# Minibinder design against a RelE/ParE family toxin

The binder covers a strand of the target and the neighbouring faces of two helices, where nonpolar side chains lie among charged ones. The target is a type II toxin-antitoxin system RelE/ParE family toxin from Hyphomicrobiales. All structures and binding outcomes here are computed, not measured.

Target sequence: MSERGWRVRLGATAEVDFANILKWTTENFGARQSRVYRDTLVHAIGELANGPDVVGSKARDEIIAGLRTLRVARRGRRGSHFLMYRAAPNSTIEIVRILHDRMDLRRHVPSVPDESTE

Starting binder, 67 residues: MKEDNLVIIEMDSGDIFVIIKDDNGDLLIFDVDKNMNYDKKAVKSLSKEMRKIFFKQLKKYKEEKKQ

Modelled complex:
Amino acid sequence: MSERGWRVRLGATAEVDFANILKWTTENFGARQSRVYRDTLVHAIGELANGPDVVGSKARDEIIAGLRTLRVARRGRRGSHFLMYRAAPNSTIEIVRILHDRMDLRRHVPSVPDESTE
Amino acid sequence: MKEDNLVIIEMDSGDIFVIIKDDNGDLLIFDVDKNMNYDKKAVKSLSKEMRKIFFKQLKKYKEEKKQ
Repeated sequence: MSERGWRVRLGATAEVDFANILKWTTENFGARQSRVYRDTLVHAIGELANGPDVVGSKARDEIIAGLRTLRVARRGRRGSHFLMYRAAPNSTIEIVRILHDRMDLRRHVPSVPDESTE
Repeated sequence: MKEDNLVIIEMDSGDIFVIIKDDNGDLLIFDVDKNMNYDKKAVKSLSKEMRKIFFKQLKKYKEEKKQ
């Protein structure tokens, strides 16, 4: 079976989110736990290579048309974050934020990014 | 895992993750910075076949980015 994968990209803000989550985890739980959680985040992000409609994802069109979220806790892995992402041109998934599950999604959506910004 | 099924996650900084699926179905994750530096010990621990896949994918990605 042959499938074309989607390209997966962390946007600038999501990359900062990623770094901050791991910094906090290191400070509170140590380097070993931070590596485990890094792998958990990366596994969830990597599943988006299968496309935007990953099992368990949710459409969030009420916030921004085309926006979707996916819980990081998957396949037996634990986590307290969501990926906030959209499909972009050329079969690309762009992750716009990585947010804690207790955050109000509407208050943490960045400016609508596109390939022409900056 | 076929070479075509390997996953690269791109970051805005230019850093990437290279994800390779092992025989148990687990994803092995490798950090590669924007200058193409990687953890040589981690890559060296891969089987000969998986090391070939890693370097082929990295070369392919680097060529793609030259455009």

Each candidate is made from the baseline, the best design so far, and compared with it. Changes always refer to binder residues, and target residues are labelled as such.

## 1. S13->A

For S13->A, the predicted result is a loss of binding relative to the baseline. S13, in the loop after the first strand, hydrogen bonds to target E15 through both backbone and side chain. Alanine lacks the hydroxyl, which may explain the loss, though the candidate cannot be placed reliably on the target.

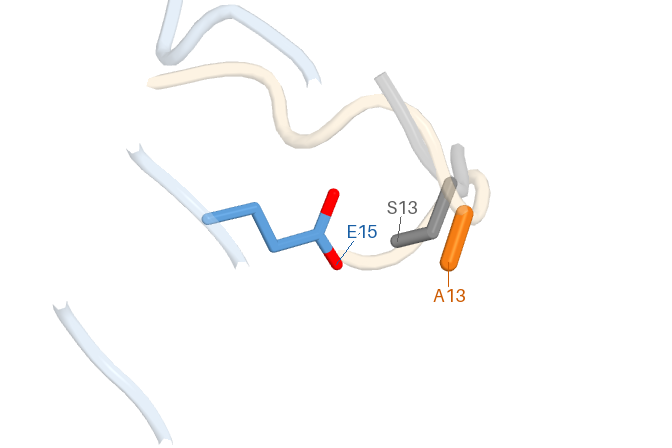
S13->A beside target E15, with the old side chain in gray, the new one in orange and target residues in blue. In every panel, a dashed line is a polar contact in that particular model; the description keeps to bonds found in a majority of the models.

## 2. V7->I + I29->A

The V7->I + I29->A candidate is expected to bind less avidly than the baseline. V7, on the first strand, rests against target A49, while I29, on the third, covers target D39 and V42. No dependable bound structure emerges. Alanine could leave a gap or isoleucine could crowd its site, and the two effects cannot be separated.

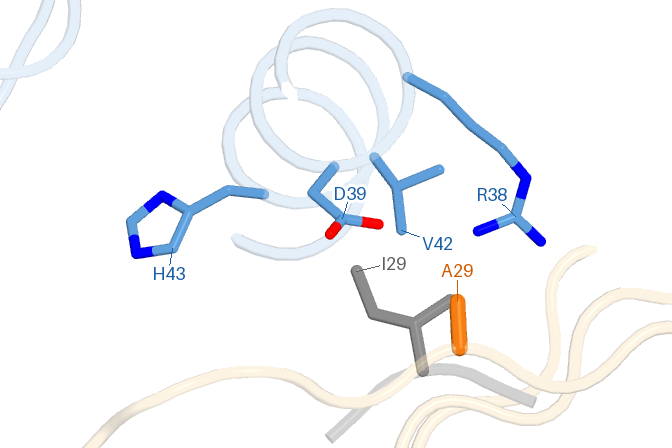
I29->A with target R38, D39, V42 and H43.

## 3. L27->R

Predicted binding after L27->R is greatly improved. On the third strand, arginine keeps the contact that leucine makes with target H43, although it brings its charge near target R75. Elsewhere, binder E64 gains a salt bridge to target R7. A long side chain with a polar tip may suit this edge of the site, but the contacts only partly explain so large a gain. This candidate becomes the baseline.

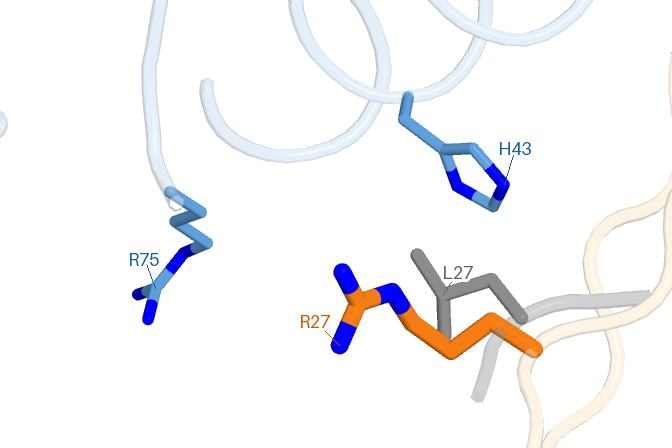
L27->R with target H43 and R75.

## 4. K62->M

K62->M is flagged as probably indistinguishable from the baseline in computed binding. Neither residue at this second-helix position makes lasting contact with the target. Binder D12 loses its contact with target G11 at no apparent cost, and the change is not kept.

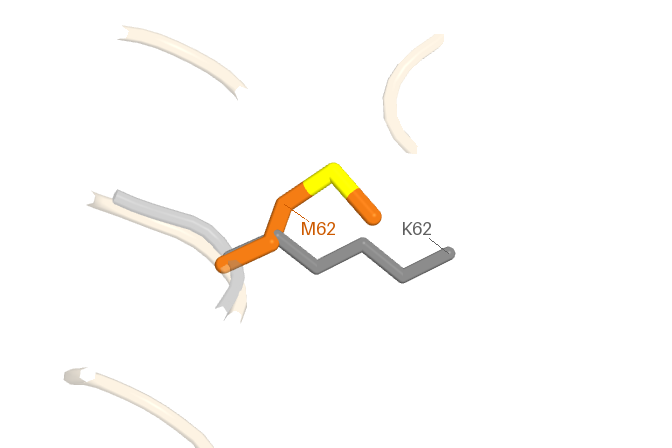
K62->M, with no target residue near enough to show.

## 5. E3->D + M11->N

The E3->D + M11->N candidate loses much of its predicted affinity. Loop position 3 stays off the interface. M11, on the first strand, lies against target L10 and E15, whereas asparagine reaches only E15. A short polar group in place of a nonpolar one is the likelier cause, although it is not tested alone.

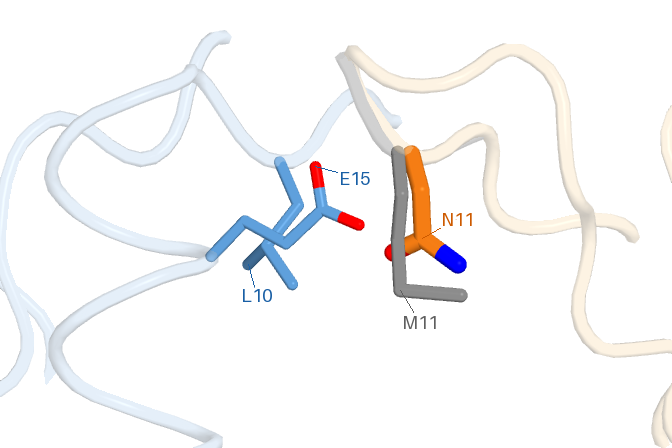
M11->N with target L10 and E15.

## 6. I9->L + I19->D

For I9->L + I19->D, the modelled result is a large loss of binding. On the first strand, leucine retains target V42 and I45 but loses G46. On the second, aspartate trades nonpolar contact with target V42 for a hydrogen bond to target H43. Binder D12 also comes near the like-charged target E15. Poorer fit and a charge beside the nonpolar patch may both contribute.

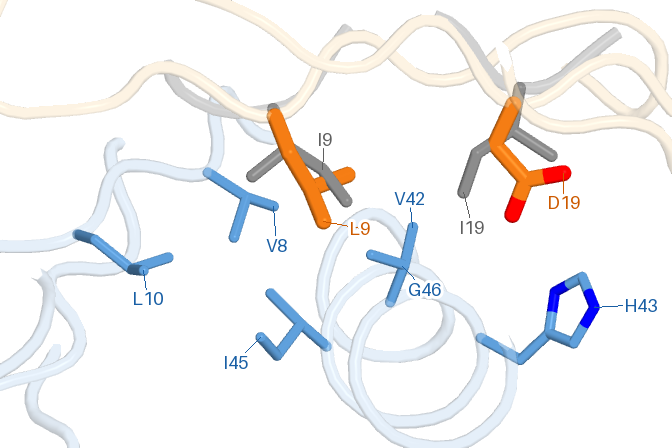
I9->L + I19->D among target V8, L10, V42, H43, I45 and G46.

## 7. E10->K + S13->D

The E10->K + S13->D candidate is expected to bind far less avidly than the baseline. E10 pairs its backbone with target V8 and L10 and lies against target R9, while S13 bonds to target E15. The new binding geometry is uncertain, but either change could cause repulsion: lysine beside an arginine, or aspartate beside a glutamate.

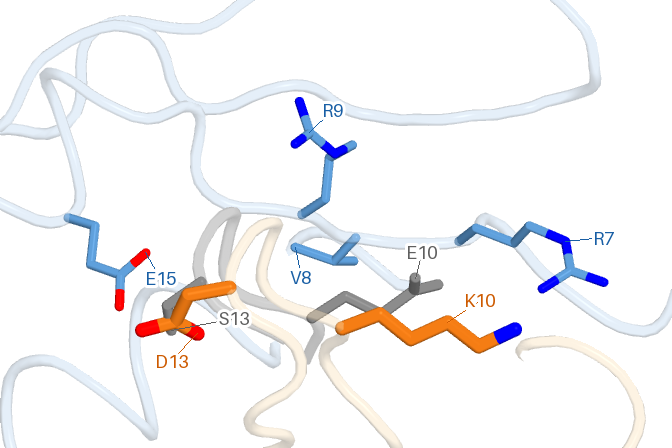
E10->K + S13->D overlaid on the baseline pose, with target R7, V8, R9 and E15.

## 8. M11->L + D12->N

Predicted binding after M11->L + D12->N is about unchanged, so the baseline stands. Leucine touches target E15 but not L10. In the loop, asparagine gives up the salt bridge to target R9 while preserving backbone hydrogen bonds to target L10 and E15. Binder F17 also loses contact with target R38. The salt bridge appears dispensable in this setting.

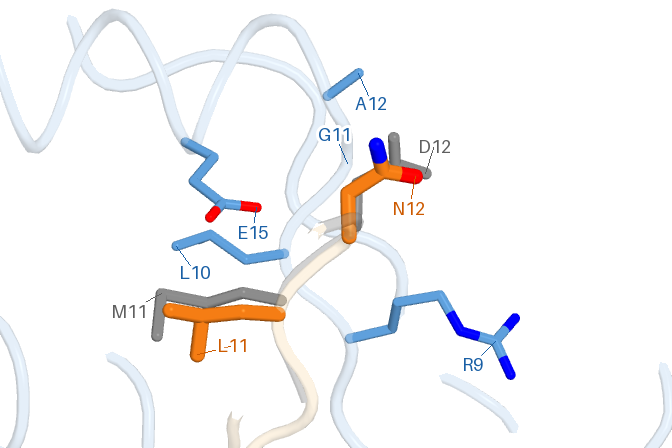
M11->L + D12->N with target R9, L10, G11, A12 and E15.

## 9. I9->Q + E64->A

I9->Q + E64->A is flagged as much looser than the baseline in the prediction. I9 sits against target V42, I45 and G46, and E64, on the second helix, pairs with target R7. The candidate has no trustworthy placement. It makes a nonpolar contact residue polar and removes a salt-bridging charge, and either could matter.

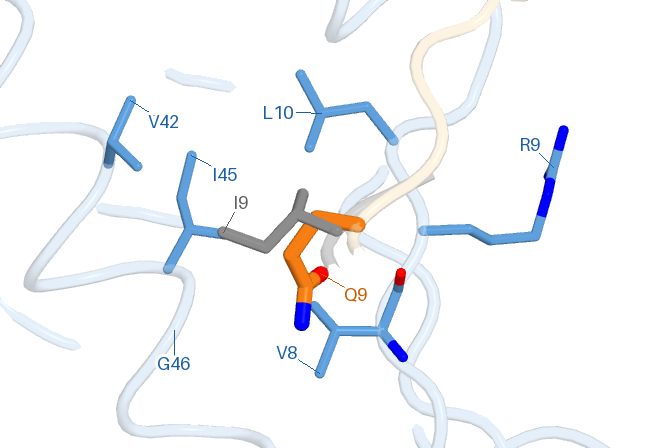
I9->Q overlaid on the baseline pose, near target V8, V42, I45 and G46.

## 10. I9->E

The I9->E candidate loses predicted affinity sharply. Its position on the target is unresolved, but this lone change shows that position 9 is sensitive. Glutamate would probably have to shed water to sit against target V42 and I45, which offer its charge nothing in return.

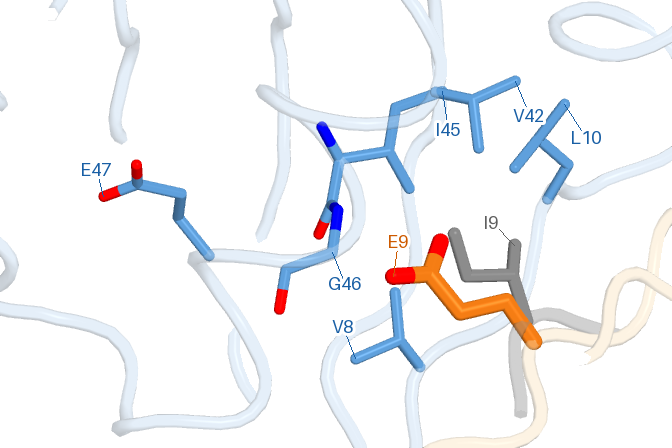
I9->E overlaid on the baseline pose, near target V42, I45, G46 and E47.

## 11. K2->S + S45->K

For K2->S + S45->K, the computed result is a gain in binding over the baseline. Position 2 is in the opening loop and position 45 in the first helix. Neither holds a lasting target contact before or after, so the contacts do not explain the gain. Both changes join L27->R in the new baseline.

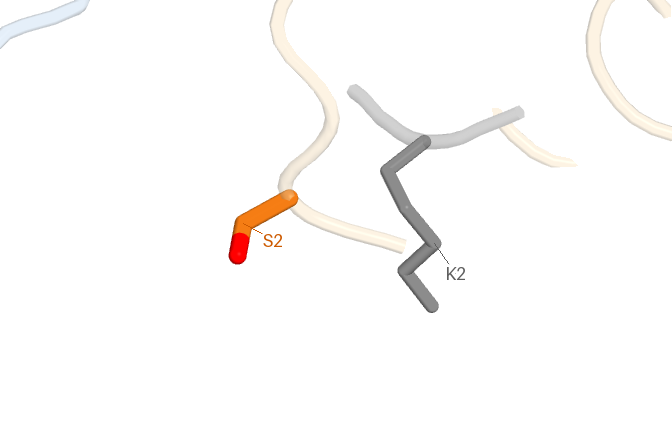
K2->S, with the earlier binder overlaid on the new pose and no target residue in range.

## 12. M36->G

The M36->G candidate is expected to bind about as well as the baseline. This loop position does not engage the target with either residue. Binder M11 picks up contacts with target L10 and F18 without evident benefit, and the change is not carried forward.

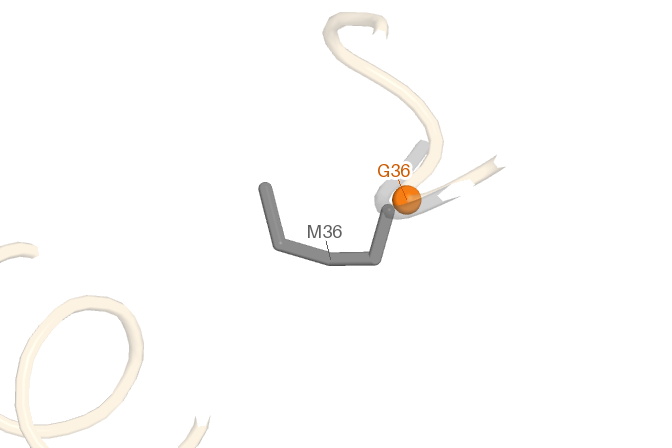
M36->G, with no target residue close enough to draw.

## 13. R27->K

Modelled binding after R27->K is essentially unchanged. In the current baseline, R27 lies against target H43 and also forms a salt bridge with target E47. Lysine does both and avoids the close approach to target R75. Either long, positive side chain seems to serve, and arginine stays.

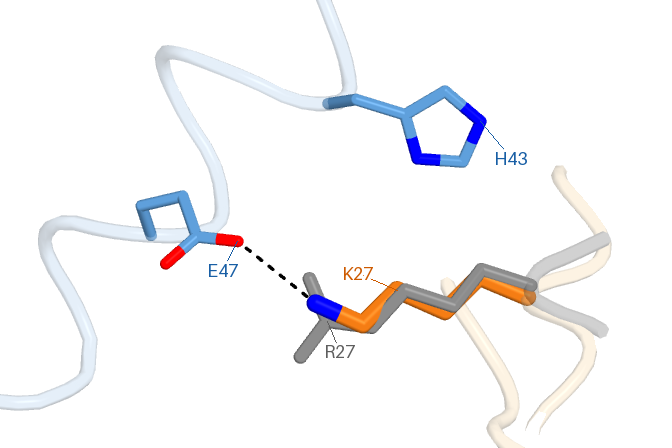
R27->K with target H43 and E47.

## 14. I8->V + M11->L

I8->V + M11->L is flagged as probably looser than the baseline in computed binding. Binder position 8, on the first strand, only grazes target V8 either way. Leucine adds target L10 to the E15 contact, binder V7 reaches target G46, and binder E10 pairs with target R7. These added contacts leave the loss unexplained.

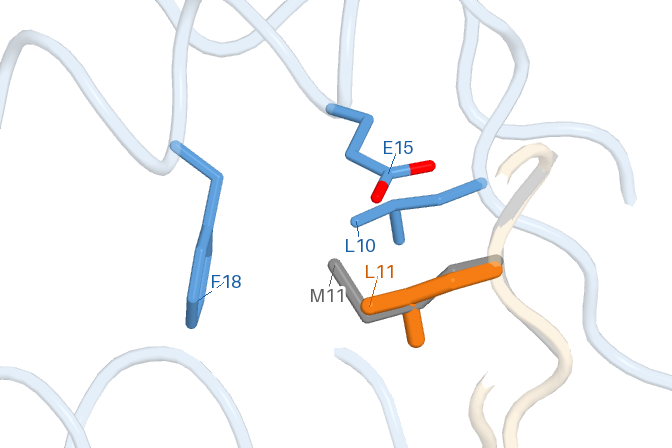
M11->L with target L10, E15 and F18.

## 15. F17->Y + I29->F

The F17->Y + I29->F candidate loses a great deal of predicted affinity. On the second strand, tyrosine keeps target R38 and V42 but loses F18. Phenylalanine at 29 keeps target D39 and V42 while shifting from H43 to R38. Enlarging both neighbours may disturb the sheet's fit against the helix.

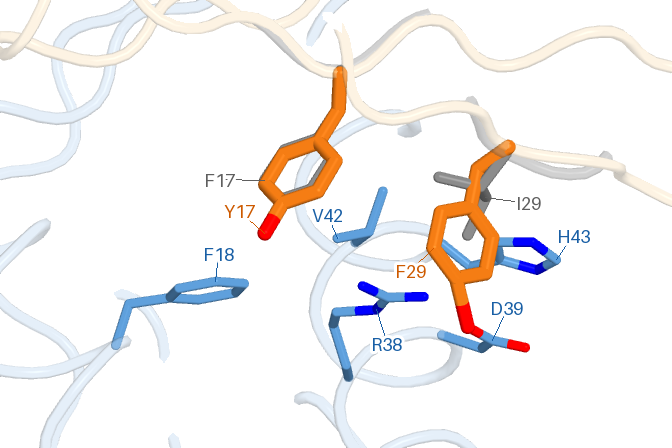
F17->Y + I29->F with target F18, R38, D39, V42 and H43.

## 16. F17->Y + I19->V

For F17->Y + I19->V, predicted binding is on a par with the baseline, which is retained. Tyrosine here keeps target F18, R38 and V42, while the smaller valine only brushes target V42 and H43. Binder E10 and M11 gain contacts elsewhere. Tyrosine appears tolerable, pointing to I29->F, or the combination, as the trouble in candidate 15.

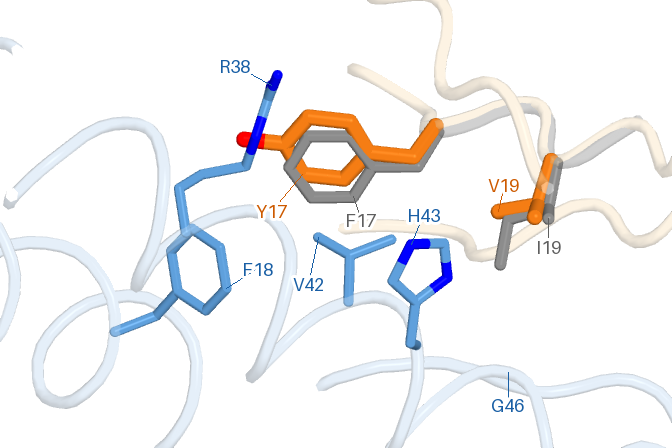
F17->Y + I19->V with target F18, R38, V42, H43 and G46.

## 17. E10->I + M11->I

The E10->I + M11->I candidate is expected to bind far less avidly than the baseline. E10 pairs with the target strand and M11 touches target E15, but the candidate yields no reliable complex. Losing the acid near target R7 and R9 may hurt, as may fitting branched side chains into this stretch.

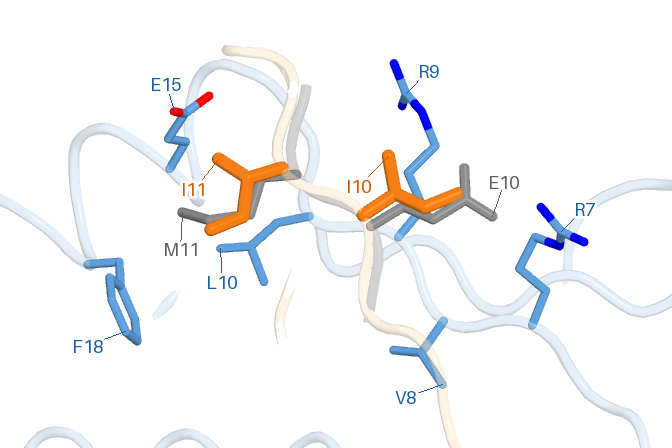
E10->I + M11->I with target R7, V8, R9, L10, E15 and F18.

## 18. D12->V + F17->Y

Predicted binding after D12->V + F17->Y is roughly unchanged, and neither change is kept. Valine loses the salt bridge to target R9 and the backbone bond to target L10, but still touches target G11 and A12 and bonds to E15. Removing a negative charge near target E15 may offset those losses. Tyrosine preserves the contacts of F17.

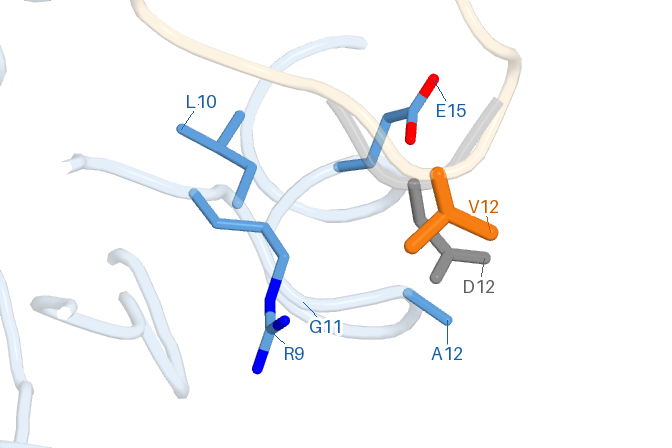
D12->V with target R9, L10, G11, A12 and E15.

## Final design and what the target wants

The best design is candidate 11, carrying K2->S + L27->R + S45->K, and it is predicted to bind far better than the start.

Final sequence: MSEDNLVIIEMDSGDIFVIIKDDNGDRLIFDVDKNMNYDKKAVKKLSKEMRKIFFKQLKKYKEEKKQ

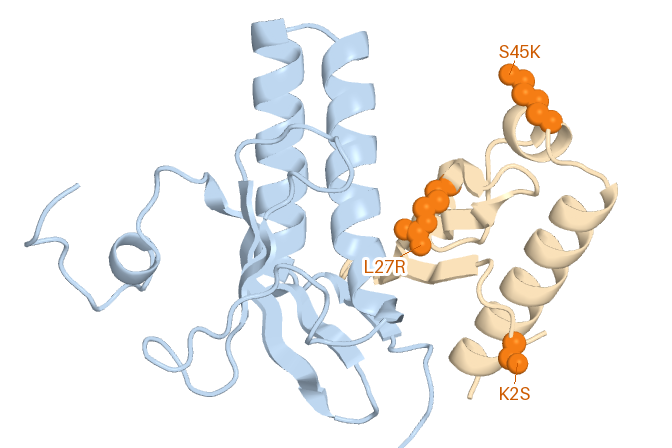
The final complex, with the target in pale blue, the binder in pale orange and side chains that differ from the start as orange spheres.

The predictions favor a binder that pairs its first strand with target V8 and L10 and lays nonpolar side chains around target V42. Binder I9, F17, I19 and I29 form that face. Tyrosine at 17 and valine at 19 appear tolerated. Avoid glutamate at 9. Glutamine or leucine at 9, aspartate at 19, and alanine or phenylalanine at 29 are also suspect, though each is seen only alongside another change.

Along the paired strand and its loop, the predictions favor keeping E10, a flexible nonpolar M11, and S13 with its hydroxyl toward target E15. Position 12 is more permissive, accepting asparagine or valine in the combinations tried. Introducing like charges at 10 and 13 together is disfavored.

At the rim, the clearest predicted gain comes from a long, positive side chain at 27, beside target H43 and E47, where arginine and lysine perform alike. Binder D31 and E64 add modelled salt bridges to target R38 and R7, respectively, although their individual worth is untested.